The starting design was a 92-residue helical minibinder that lay with its first and third helices against the target, an acyl carrier protein from Paenibacillus. All structures and binding effects here were computed, not measured.

Target: MIADMNAIDEKVSRIVGKVLQHKHPIAMDQVLYPYGLDSMKIIELIVQLEDQFNILLDDNELYFENFSNKRDIIARVKRKLYGQPY

Starting design: PSRRRLSEREQREVLNRFFQRMYNILRPFVRLQLRGREVSEEEVLRAMRKVERIEEEAIEGGDEEVSEIIREHAEQYKRFLEELLEEVERRQ

Predicted complex (target, then binder):
């Protein structure tokens, strides 16, 4: 493993909290839309994830439902870091 | 006359295609902002025209429910681009 698995979870959580401007922890399976996630914030999130992890999310990863909760977002980041296809 | 009603799967396909196209149009501008780089007025205007054209196309291909969702999200994308355009013009 090139990166610590817990470190990835923590880093994604920090990015999500920053994009949503939400001070308190959000549960891993919690749907993010009630916390202010909209389609523009998903684009902000995508750009920050790409920059922070040095990855590129391509067209087949840009489905709105892929970013509905932290668990799914983390899974996508890990998949790109380890090179597994969807 | 009314438009053809789409199945739930067809609705998701239309929406996903619309969002994918919007993400690809807007991502470069968001990236430039995050990195503190200037945005071209000409590129913002071109992006605005693309968003408007794709919105119109998606509404023509969708049912009433899909069209309402597309209009709501397209307003968010256009407002983002409008704010960028205002900032660029203010700096000139």

Along the binder's first helix, F19 rested on target F64, Y23 on target I42, I43, I46 and L62, and R27, R31 and R35 paired with the target's acidic E50 and D51. From the third helix, H73, Q76, Y77 and F80 met the target's D38–M40 stretch. Each round made swaps in the template, the best design up to that point, and was judged against it.

## Round 1: Y77 and F80

The binder with Y77->V + F80->V was predicted to be a far weaker hit than the template, which stayed in place. Both valines still touched target M40, but position 77 lost its hydrogen bond and packing with target S39. Valine is small and favors helices poorly, so reduced coverage or a less stable helix may have been responsible.

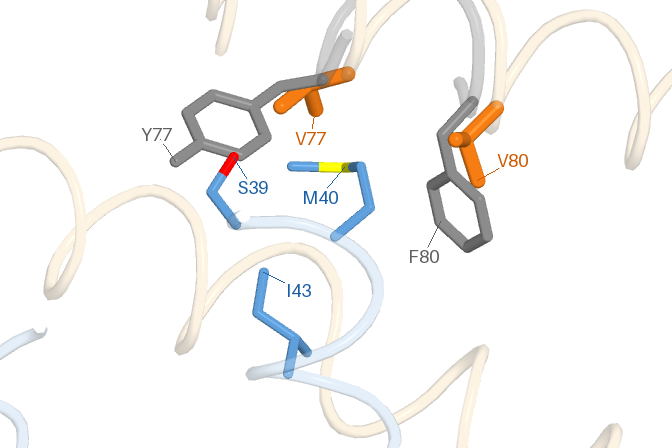
Y77->V + F80->V beside target S39, M40 and I43, with old side chains gray, new ones orange and target residues blue. The close-ups each come from a single predicted structure, whose polar contacts are dashed; the description keeps to bonds found in a majority of the models.

## Round 2: R35 and Y77

The R35->N + Y77->M variant had a tighter predicted grip and became the template. N35 gave up the salt bridge to target D51, which binder R31 took over. M77 kept target M40 but lost the bond to target S39, so that bond was evidently dispensable. Flexible, nonpolar methionine plausibly suited its neighbor, though neither swap was tested alone.

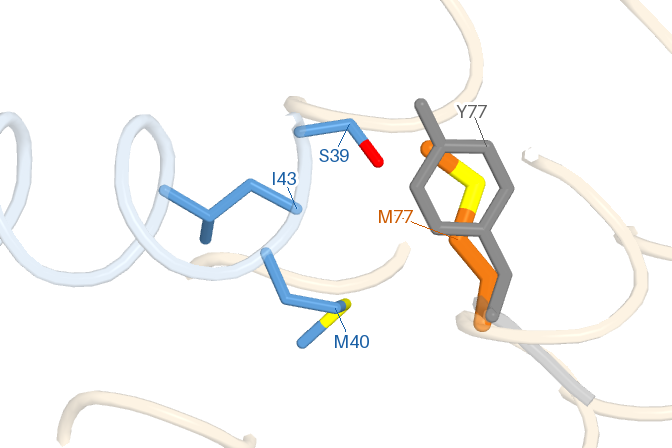
Y77->M near target S39, M40 and I43.

## Round 3: Q20 and H73

With Q20->I + H73->M, predicted affinity rose, and both swaps were carried forward. I20 traded a hydrogen bond to target D59 for added packing on target Y63, while M73 stayed against target S39 without histidine's bond. Binder L15 and N16 also gained contact with target F64. Better nonpolar packing may have outweighed the lost bonds, which at an exposed edge must compete with water.

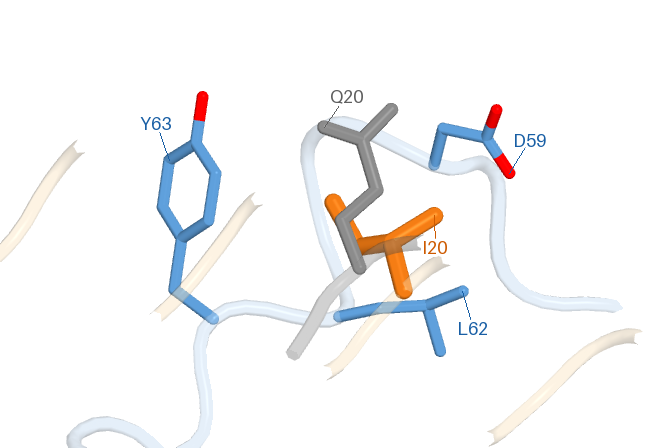
Q20->I beside target D59, L62 and Y63.

## Round 4: L15 and V30

L15->I + V30->A gave a comparable hit in the prediction, leaving the template unchanged. I15 still met target F64, and the smaller A30 still reached target V47. Both positions seemed to tolerate a different nonpolar shape.

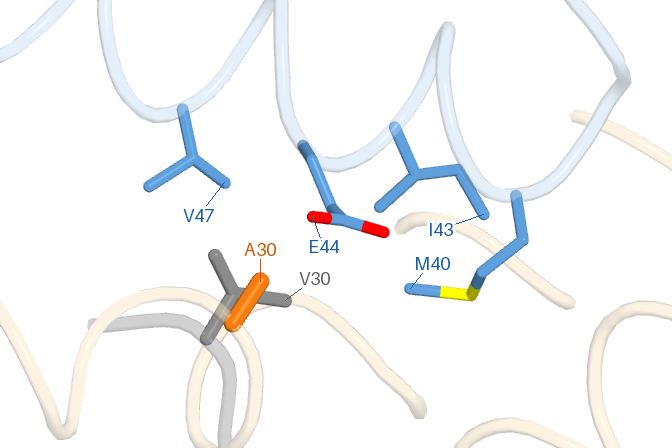
V30->A near target M40, I43, E44 and V47.

## Round 5: F19 and R91

The modelled grip of F19->L + R91->N was about the same, so neither swap was kept. F19 had spanned target S39, I42, I43, I46, L62 and F64, whereas leucine reached only I43 and F64. New packing by binder M73 and M77 may have compensated. Position 91 had no lasting contact with the target in either form.

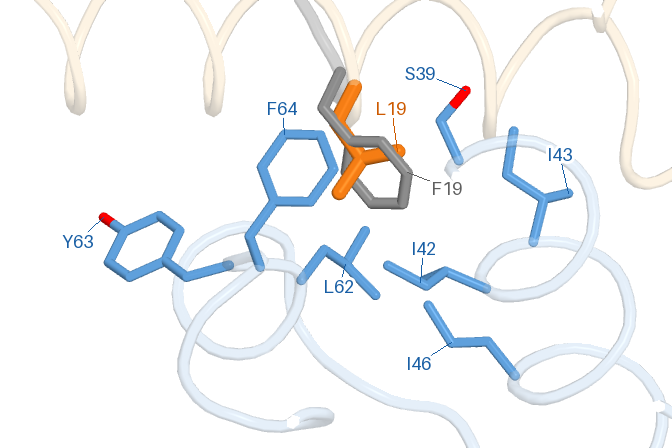
F19->L among target I42, I43, I46, L62 and F64.

## Round 6: F19 and Y23

Predicted affinity fell sharply with F19->V + Y23->W, and the pair was dropped. V19 retained only target F64. W23 reached target I42, F64 and the backbone of S39, partly covering F19's former ground, but lost tyrosine's hydrogen bond to target E50. A larger neighboring ring apparently could not make up for these losses.

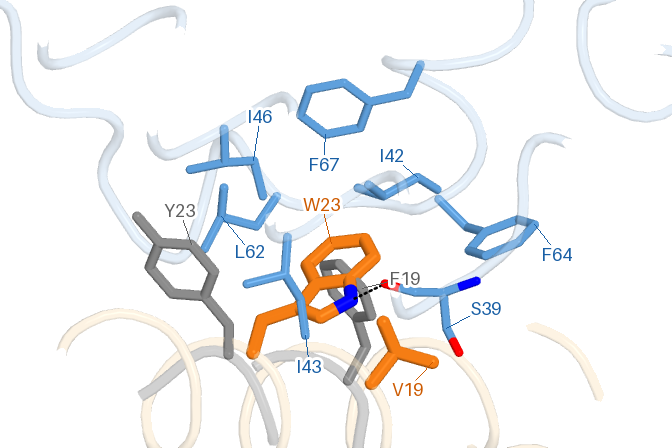
F19->V + Y23->W among target S39, I42, I43, I46, L62 and F64.

## Round 7: Q76 and M77

The binder with Q76->E + M77->Y was computed to be about as strong a hit as the template, which stood. E76 lost glutamine's hydrogen bonds to target S39 and brought a negative charge close to target D38. Y77 restored its own bond to S39 and added packing on target I43, so a loss and a gain may have cancelled.

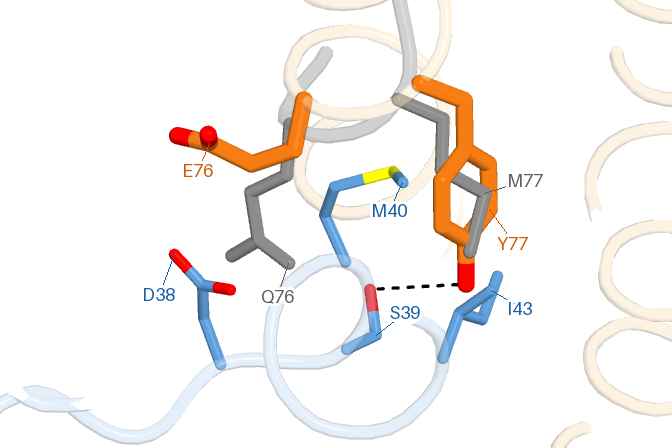
Q76->E + M77->Y beside target D38, S39, M40 and I43.

## Round 8: L15 and Q76

L15->I + Q76->R left the predicted grip essentially unchanged and was not adopted. I15 again met target F64, while R76 exchanged the bonds to target S39 for a salt bridge with target D38. With round 7, this suggested that charge at position 76 mattered little.

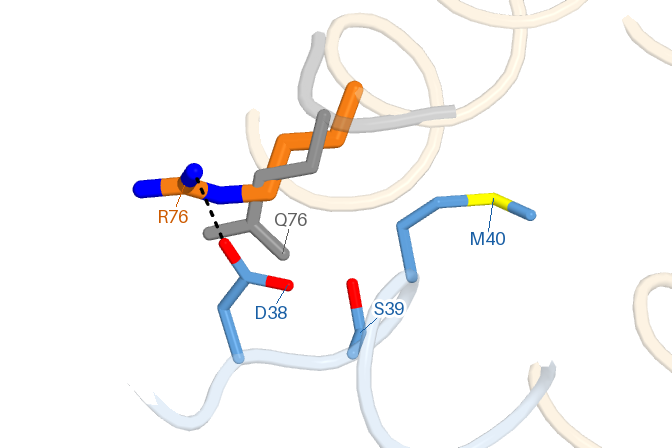
Q76->R near target D38, S39 and M40.

## Round 9: N16 and Y23

With N16->S + Y23->W, modelled affinity went down, and the template held. The shorter S16 kept target Y63 but lost hydrogen bonds to target E65 and the F64 backbone. W23 covered the same nonpolar residues as tyrosine, yet merely lay against target E50 instead of bonding to it. Either loss could have explained the decline.

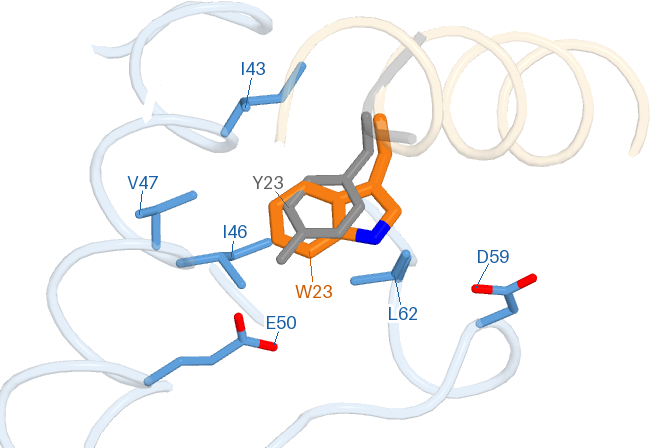
Y23->W among target I43, I46, V47, E50 and L62.

## Round 10: R12 and F19

R12->Y + F19->N was predicted to be a weaker hit and was set aside. Y12 formed a hydrogen bond with target E65, which arginine had only grazed. N19 kept just target F64. A small polar amide probably suited this oily patch poorly, whereas leucine had preserved some of its nonpolar cover.

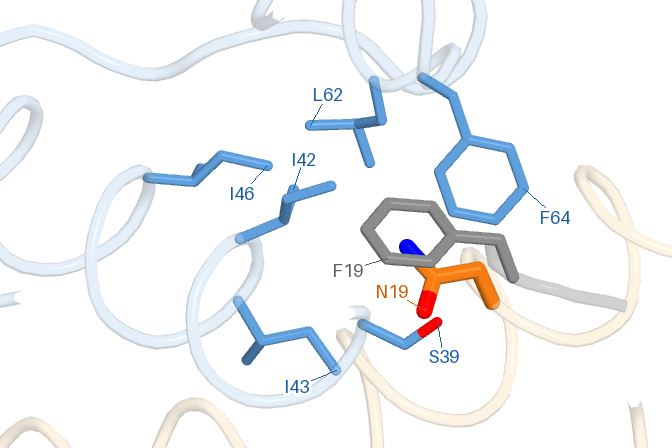
F19->N among target I42, I43, I46, L62 and F64.

## Round 11: N16 and L34

The N16->Y + L34->Y variant gripped more loosely in the model and was discarded. Y16 lay toward target D59 and L62, bonding to the D59 backbone but abandoning target F64 and E65. Y34 kept target Q48 and lost V47, a contact that had also vanished in neutral rounds. Suspicion therefore fell more on position 16, without proof.

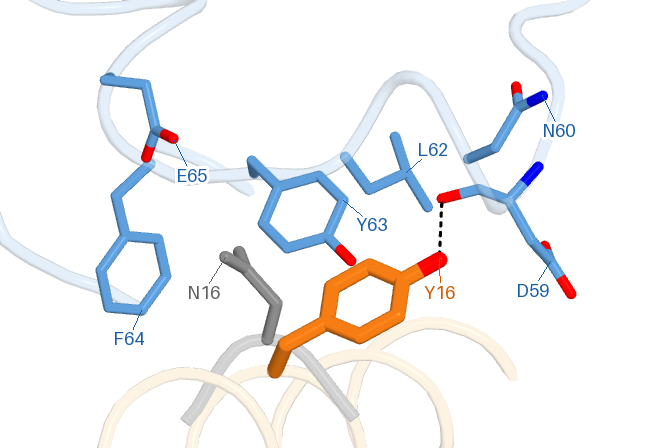
N16->Y near target D59, L62, Y63, F64 and E65.

## Round 12: M22 and G62

Predicted affinity stayed flat with M22->A + G62->A, and so the template remained. Position 22 only brushed target I43 before and after, and binder position 62, in a loop, made no persistent target contact. There was little at the interface for either swap to alter.

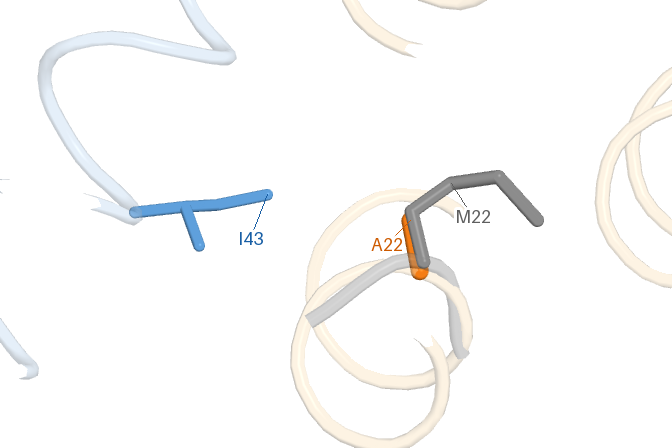
M22->A near target I43.

## Round 13: L15 and L26

The binder with L15->E + L26->K came out as a weaker predicted hit and was not retained. E15 nearly lost touch with target F64, and K26 kept target I43 but lost M40. Binder N16 also lost its bond to target E65. Both swaps placed charges against nonpolar surface, where shedding water was probably costly.

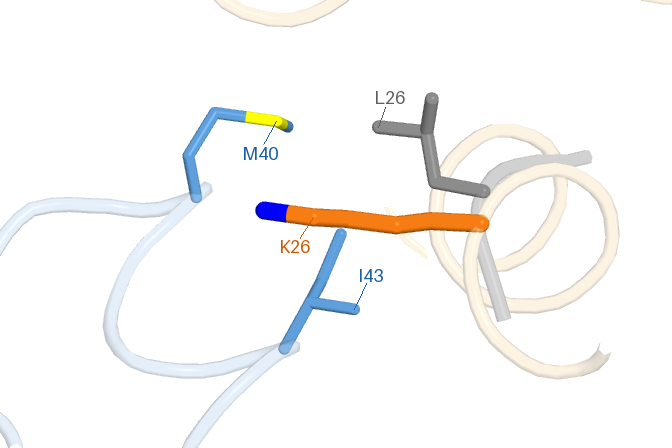
L26->K beside target M40 and I43.

## Round 14: R27 and V30

The computed grip of R27->Y + V30->I was neither tighter nor looser, and the template stayed. Y27 lost the salt bridge to target E50 and scarcely reached target V47, while I30 extended from V47 onto target I43 and E44. Either the added packing offset the loss or the bridge had contributed little.

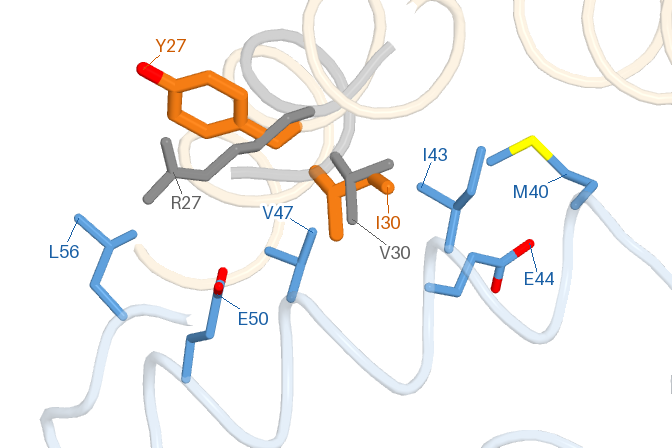
R27->Y + V30->I near target I43, E44, V47 and E50.

## Round 15: N24 and K50

With N24->H + K50->E, predicted affinity increased, making this the new template. H24 hydrogen-bonded to target D59, which asparagine had by then hardly reached, and binder M77 gained packing on target I43. Binder position 50, on the second helix, had no sustained target contact. The new bond was the more visible explanation, but an indirect effect of the charge reversal remained possible.

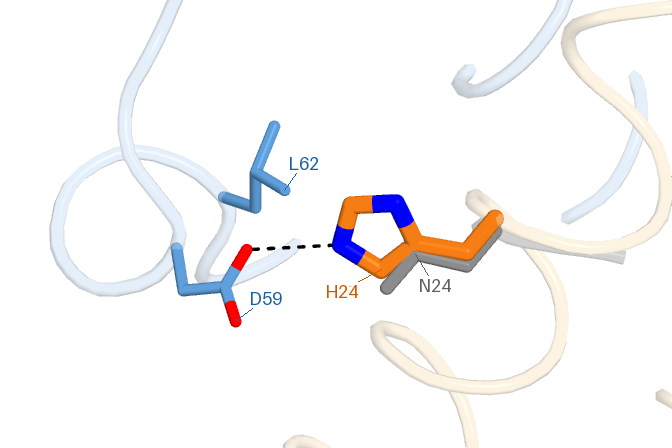
N24->H beside target D59 and L62.

## Round 16: L15 and I20

L15->I + I20->R was modelled as a hit comparable to the template and was not taken forward. I15 slipped away from target F64. R20 lost target Y63 but still lay along target D59 and L62, perhaps because arginine's long stem could stand in for a nonpolar side chain.

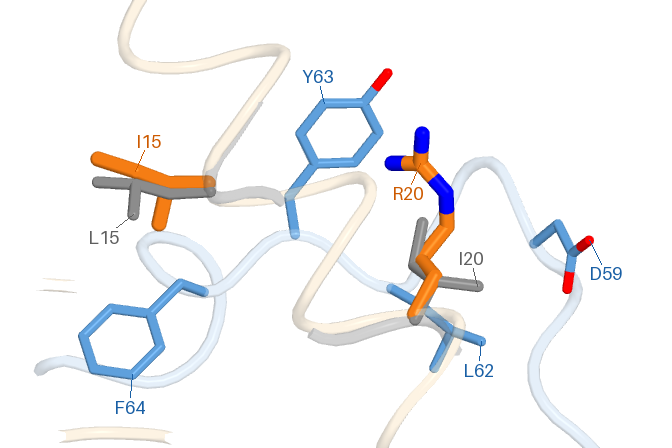
L15->I + I20->R near target D59, L62, Y63 and F64.

## Round 17: Y23 and F80

The Y23->I + F80->I variant had a much looser predicted grip, so the template was retained. I23 kept target I43, I46 and L62 but could not hydrogen-bond to target E50. I80 kept target M40 and lost E44, and binder F19 withdrew from target I46 and L62. As in round 1, replacing two aromatic rings with smaller branched side chains probably thinned the packing.

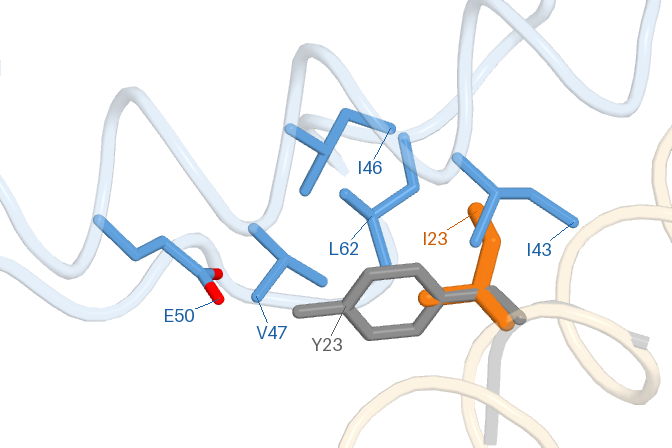
Y23->I among target I43, I46, V47, E50 and L62.

## The final design

The best design came from round 15 and carried Q20->I + N24->H + R35->N + K50->E + H73->M + Y77->M. It was predicted to bind far better than the start, with a confidently modelled interface.

Final design: PSRRRLSEREQREVLNRFFIRMYHILRPFVRLQLNGREVSEEEVLRAMREVERIEEEAIEGGDEEVSEIIREMAEQMKRFLEELLEEVERRQ

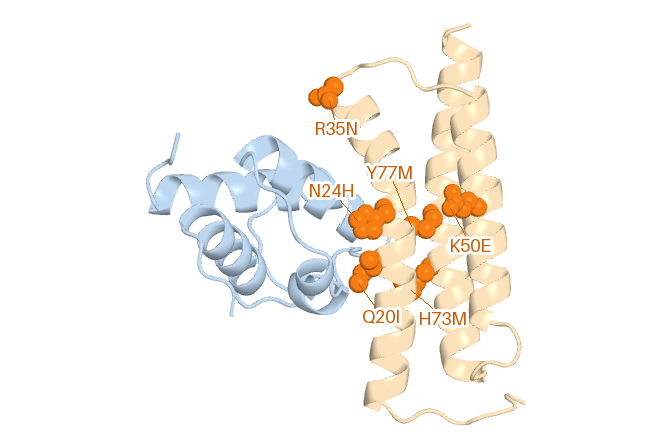
The final complex, with the target pale blue, the binder pale orange and side chains that differ from the start as orange spheres.

## What this target wanted

The predictions favored nonpolar coverage of the target's M40, I42, I43, I46, L62 and F64. Binder F19, Y23 and F80 appeared to carry the interface, with leucine tolerated at 19 and tyrosine's hydroxyl at 23 reaching target E50. Nonpolar L15, I20, L26, M73 and M77 filled in around them. At the edge, the favored designs had N16 bonding to target E65 and the F64 backbone, and H24 to target D59. Binder positions 20, 27, 30 and 76 accepted some variation.

The predictions argued against valine or asparagine at binder position 19, replacing N16 or Y23, shrinking F80, and putting charges at 15 and 26. Because swaps always came in pairs, each of these preferences remained an inference.